Scientist: Our target is an EthD domain-containing protein from Pleosporales, paired with an 89-residue minibinder.

The target sequence is: MAGGQVIVAYPRKEGYKFNKEYYLSTHMPLAAKHWKKHGMKSYTVTELSADGPYTYSVVIEFESAEGWGAAATDPNTKDVMEDVPNFSSEQPILISGGVISRETV

The starting binder is: GLDFSPLDSAMAPLSPARRERLKRAIEEAYRRLMRAYDRAVAEGTPGEADVDPSGLSPDDSFYFLNYLAQVKDPRVEAALKAAARKRRQ

Predicted structure:
Amino acid sequence: MAGGQVIVAYPRKEGYKFNKEYYLSTHMPLAAKHWKKHGMKSYTVTELSADGPYTYSVVIEFESAEGWGAAATDPNTKDVMEDVPNFSSEQPILISGGVISRETV
Amino acid sequence: GLDFSPLDSAMAPLSPARRERLKRAIEEAYRRLMRAYDRAVAEGTPGEADVDPSGLSPDDSFYFLNYLAQVKDPRVEAALKAAARKRRQ
């Protein structure tokens, strides 16, 4: 079963601010509200190692890569982007792709 | 040209070539949007200009919408609010 995956990560810069409570309680539900119709299935938020170049990330699973394409071009996604300053001093990066394997060990 | 400072943090990790391609993609998409807005104004329907992400990869479209959200151009804001009102969640 093919799937799509999106990784969003917030850069680590001196003096950055990131409100994780807001991110979890408000921002991610807002994203899910807009993207569920496009096949968004789940998301995993990680507080990243202080040694690395990023602070927080989310991995978002879509039913298909086409679902992410629909979500990315949905004008309502602008609402998700407008919310970013409410929790993060930094705008995130995004990478995406098609899932080629999903295994449990 | 456009001011990309609203995306500085998001673009900083990208390679120089990727940043340049992204900037050009955003500039072209923005230009198409402004032409659509100008046509809508000329036809007396300025709130009907639509965001057209044609020619953008999904990832580029994400950055484009992020850019639009940050710059808050009044012409774009009117069109996007009208489009959002028409689309239900």

What does the site look like?

Colleague: It spans a helical stretch of the target, including W68, K78 and M81, and a neighbouring loop and strand bearing Q91 and L94. Every structure and binding outcome here is computed, with no measurement behind it.

Scientist: Call the best binder so far the parent. Does swapping its N to R at position 66, A to R at 69 and R to L at 87 favour binding?

Colleague: It is predicted to disfavour binding. In the parent's helix 3, N66 hydrogen-bonds to target Q91 and A69 nestles against target K78, M81 and E82; in helix 4, R87 touches target P75. The variant has no reliable pose. The arginines may crowd the site, but no swap is isolated.

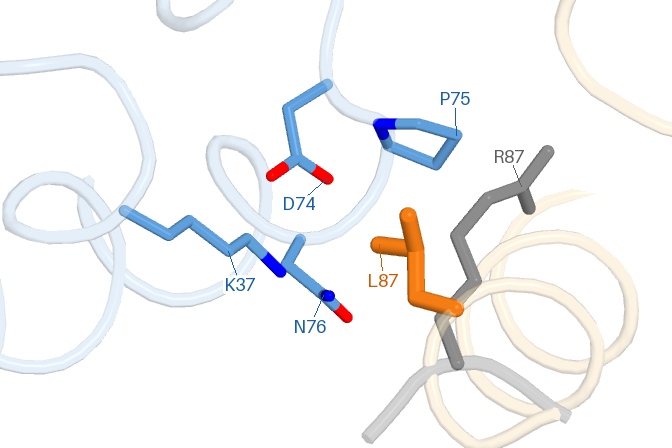
R to L at position 87, overlaid on the parent's pose, with the old side chain gray, the new orange and target K37, D74, P75 and N76 blue. These views use one predicted model apiece and draw its polar contacts as dashes; the discussion ignores those that don't recur across predictions.

Scientist: Is P to Y at position 13, with L to Y at 65, harmful or helpful?

Colleague: Harmful, the prediction suggests. The parent's loop residue P13 rests on target I93, and its L65 on target T77. Tyrosines may be too bulky there, though their placement is uncertain.

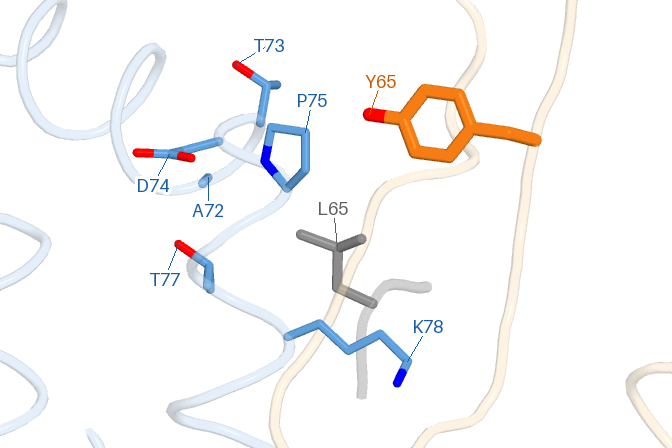
L to Y at position 65, overlaid on the parent's pose near target T77 and K78.

Scientist: Would Q to L at position 70 improve our hit?

Colleague: No, it's a lateral change in predicted binding. Either side chain lies against target Q91, so the amide seems dispensable. The parent stays.

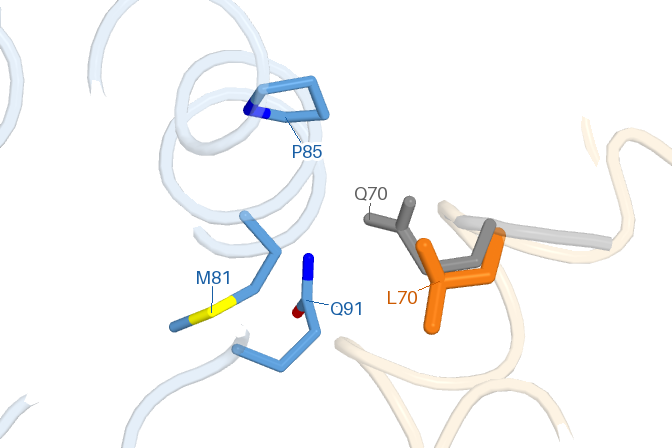
Q to L at position 70, near target M81, P85 and Q91.

Scientist: Would P to W at position 58, L to Y at 65 and Q to G at 70 make binding worse or better?

Colleague: Worse, as modelled. In the parent's helix 3, P58 meets target W68 and G69, while the other two meet target T77 and Q91. No dependable pose emerges; large rings might clash, and glycine might loosen the helix.

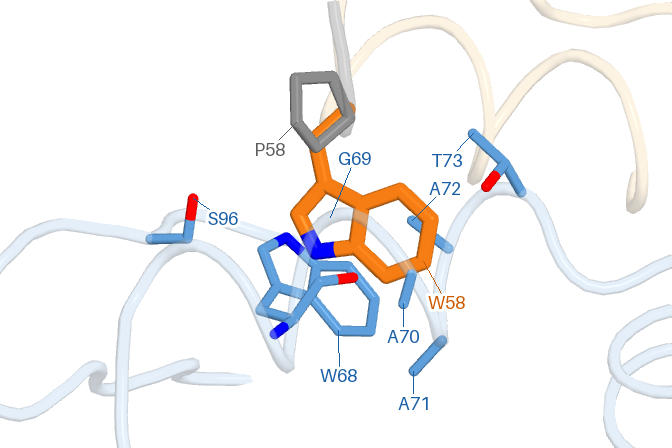
P to W at position 58, overlaid on the parent's pose near target W68 and G69.

Scientist: Do A to W at position 69, L to Q at 80 and R to M at 87 favour binding?

Colleague: They are expected to disfavour it. The parent's A69 and L80 both touch target K78, and its R87 touches target P75. The new contacts are unresolved, but tryptophan may not fit where alanine does.

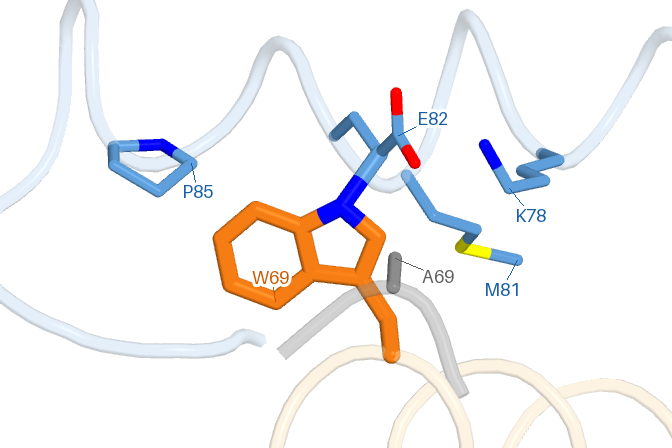
A to W at position 69, near target K78, M81 and E82.

Scientist: Is A to P at position 10 harmful or helpful?

Colleague: Harmful, by prediction. Binder A10 leans on target Q91 from helix 1. The variant cannot be placed confidently; proline, lacking a backbone amide hydrogen, may distort that helix.

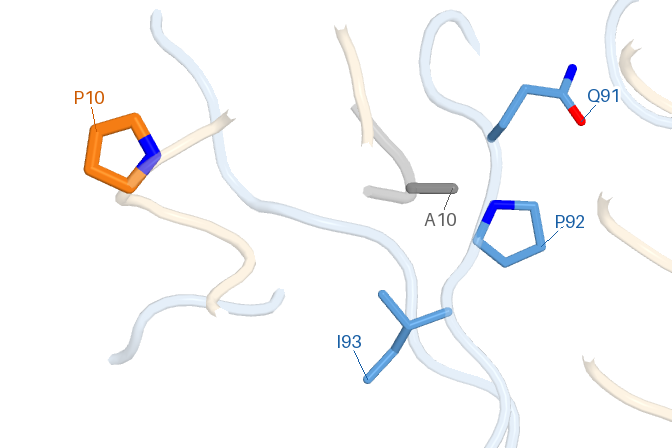
A to P at position 10, overlaid on the parent's pose near target Q91, P92 and I93.

Scientist: Would F to T at position 62, with R to P at 87, improve on the parent?

Colleague: No, a predicted setback. Binder F62 covers a hydrophobic patch of target W68, M81 and L94. Threonine probably covers it poorly, and proline could disturb helix 4 near target P75, but there is no trustworthy pose to check.

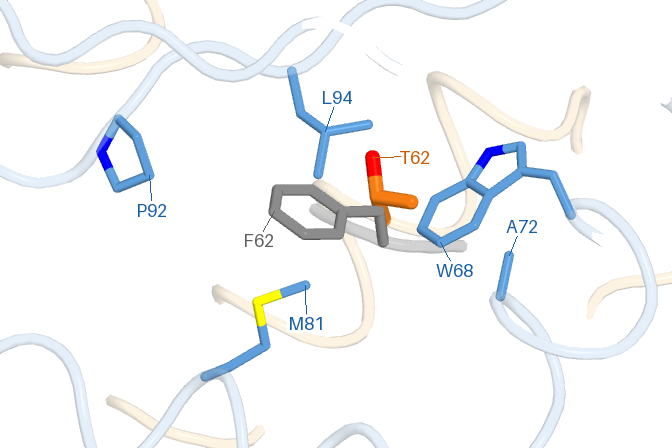
F to T at position 62, near target W68, M81 and L94.

Scientist: Hypothetically, is the binder worse or better with L to N at position 68 and A to H at 69?

Colleague: Worse in computed binding. Both parent residues press against target K78, whose hydrocarbon stem suits nonpolar neighbours. More polar replacements may weaken that fit, although their arrangement is unclear.

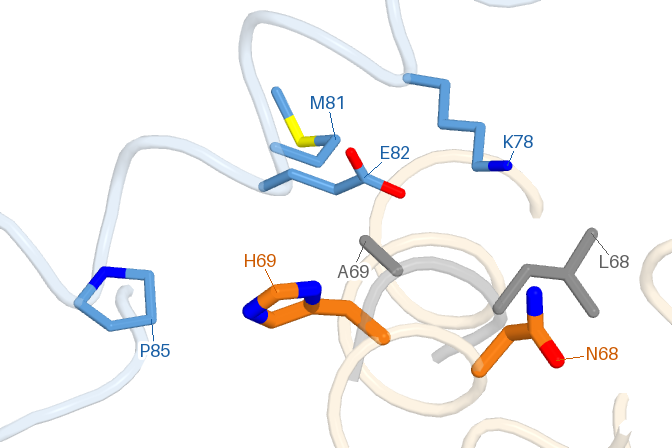
L to N at position 68 and A to H at 69, near target K78, M81 and E82.

Scientist: Does N to M at position 66 favour or disfavour binding?

Colleague: It favours predicted binding, and this variant becomes the parent. Asparagine touches target M81 and hydrogen-bonds to Q91; methionine gives up that bond and lies against target M81, Q91 and P92. A flexible, nonpolar chain seems to suit this partly greasy surface.

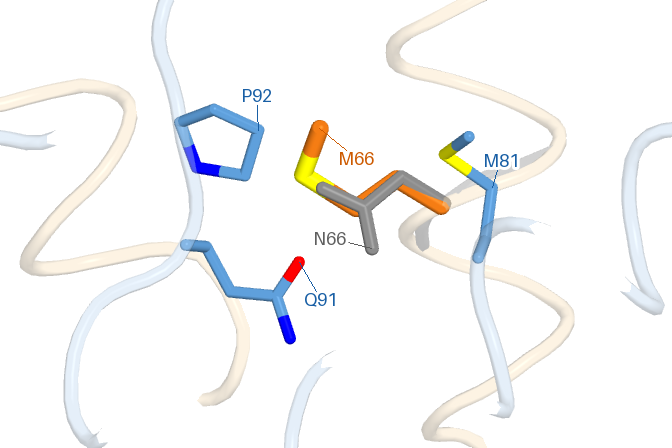
N to M at position 66, near target M81, Q91 and P92.

Scientist: Is L to S at position 80, with R to H at 88, harmful or helpful?

Colleague: Neither, as modelled, so the parent stays. Serine only grazes target K78, where leucine packs, and histidine loses arginine's faint contact with target N76. Binder L65 now reaches target K78, perhaps compensating.

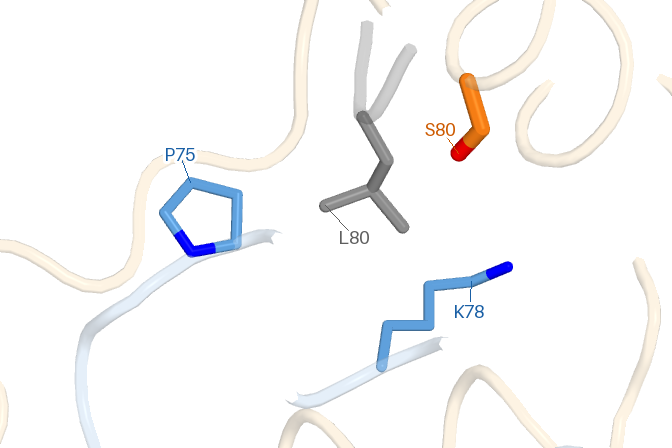
L to S at position 80, near target P75 and K78.

Scientist: Would P to L at position 53, with R to A at 87, improve our hit?

Colleague: Yes, a predicted improvement, and both carry forward. Binder loop position 53 still touches target T73. Position 87 trades packing against target D74 and P75 for a backbone hydrogen bond to target K37. Removing a positive charge near that lysine may help, but neither swap earns separate credit.

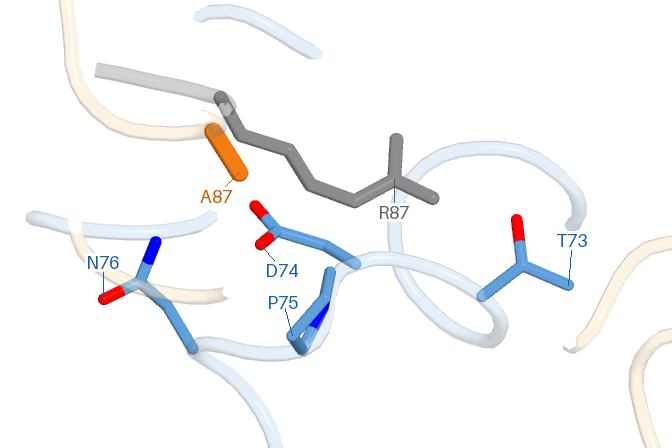
R to A at position 87, near target D74, P75 and N76.

Scientist: Would L to E at position 53, L to V at 65 and E to D at 77 make binding worse or better?

Colleague: Far worse, by prediction. The parent's L53 meets target T73, its L65 meets target T77 and K78, and its E77 forms a salt bridge with that lysine. Shorter chains at 65 and 77 might fall short, though the variant lacks a credible pose.

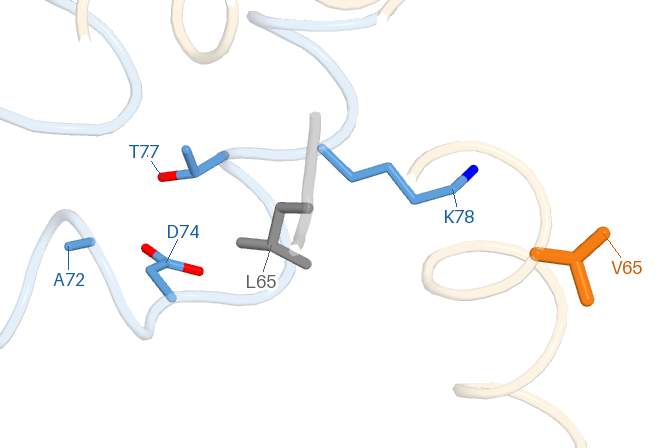
L to V at position 65, overlaid on the parent's pose near target T77 and K78.

Scientist: Does A to G at position 10 favour binding?

Colleague: It strongly disfavours modelled binding. Alanine only brushes target P92 and I93, and glycine makes similarly faint contact, so local packing hardly explains the drop. Glycine may destabilise helix 1; binder S9 also loses its hydrogen bond to target K13.

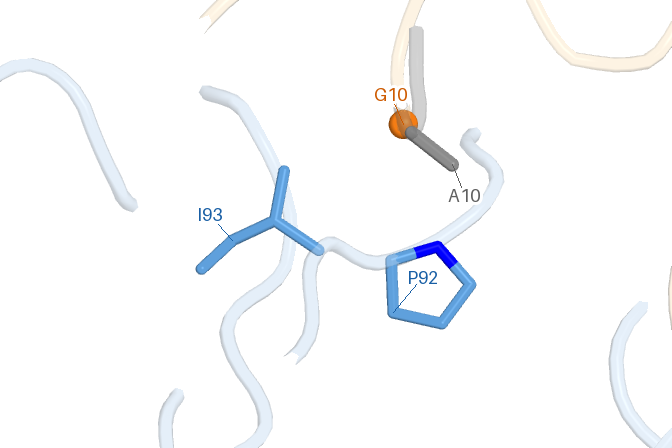
A to G at position 10, near target P92 and I93.

Scientist: Are F to I at position 62, Q to M at 70 and A to Q at 84 harmful or helpful?

Colleague: Helpful, the prediction says, and all three enter the parent. Binder I62 keeps the hydrophobic patch and adds target A72, while position 70 still meets target Q91. In helix 4, glutamine retains alanine's contacts with target P75 and N76, adding hydrogen bonds to target D79 and the P75 backbone. These gains seem to outweigh losses elsewhere, including binder D59's hydrogen bond to target W68.

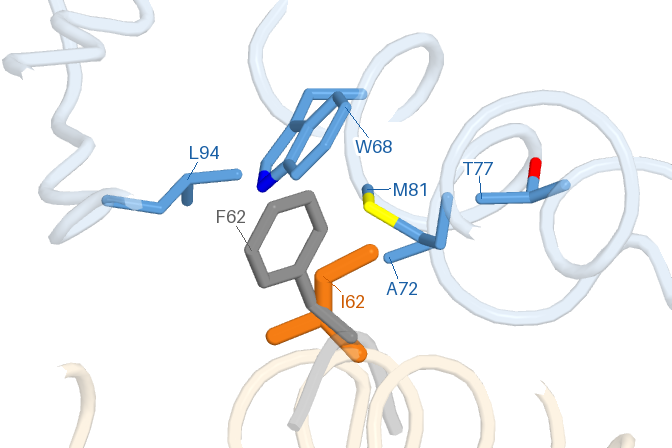
F to I at position 62, near target W68, A72, M81 and L94.

Scientist: Would Q to A at position 84, alone, improve on that parent?

Colleague: No, a large predicted setback. Alanine only skims target P75 and N76 and cannot make glutamine's side-chain hydrogen bonds. Binder A87 also loses target K37 and P75. This isolates Q84 as important in this parent, probably by anchoring helix 4.

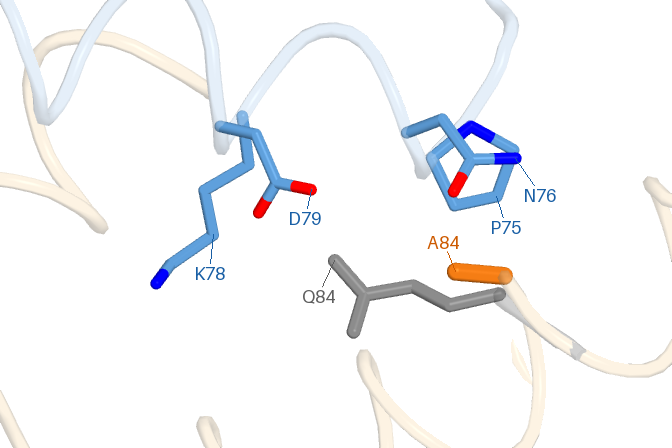
Q to A at position 84, near target P75, N76 and D79.

Scientist: Would S to W at position 61 make binding worse or better?

Colleague: Much worse, as computed. Tryptophan still touches target T73 but loses serine's hydrogen bond to the target's A72 backbone. The pose shifts, presumably to accommodate the ring, and packing with target K78, M81 and P75 diminishes.

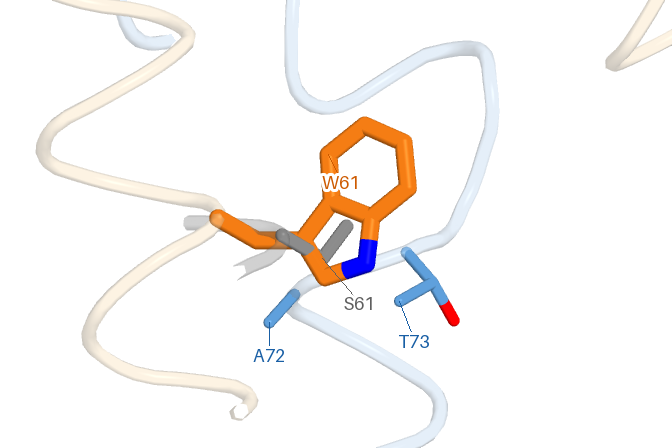
S to W at position 61, near target A72 and T73.

Scientist: Does S to H at position 61, with V to W at 76, favour binding?

Colleague: It is predicted to disfavour it strongly. The parent's S61 sits against target A72 and T73, and its V76 against target K78. Both places may lack room for rings, but the pose is uncertain and the effects cannot be separated.

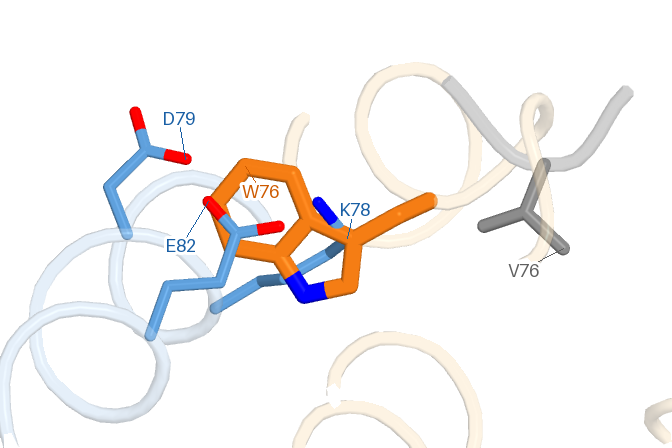
V to W at position 76, overlaid on the parent's pose near target K78, D79 and E82.

Scientist: Which design ranks best overall?

Colleague: The parent carrying L53, I62, M66, M70, Q84 and A87, predicted to bind far better than the start. Its sequence is: GLDFSPLDSAMAPLSPARRERLKRAIEEAYRRLMRAYDRAVAEGTPGEADVDLSGLSPDDSIYFLMYLAMVKDPRVEAALKAAQRKARQ

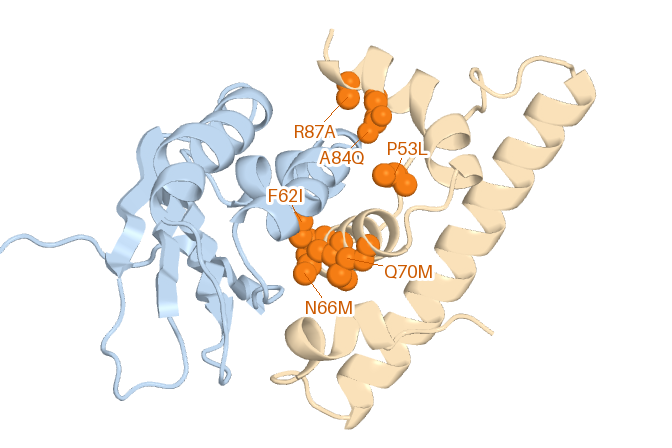
The final complex, with the target pale blue, the binder pale orange and side chains differing from the start as orange spheres.

Scientist: What does this target want from a binder?

Colleague: The predictions favour a nonpolar face on helix 3: isoleucine at 62 over target W68, M81 and L94, methionine at 66 against target M81, and leucines at 65 and 68 along target K78. Around it, they favour well-placed polar groups, with serine at 61 bonding to the target backbone and glutamine at 84 reaching target P75 and D79. Binder E77 pairs with target K78, though its contribution is never isolated.

Binder positions 70 and 80 appear to tolerate some change. The predictions argue against glycine or proline at 10, bulky rings at 61 and trimming 84 to alanine. Less certainly, since those swaps come in combinations, they also favour keeping 69 small and avoiding tyrosine or valine at 65.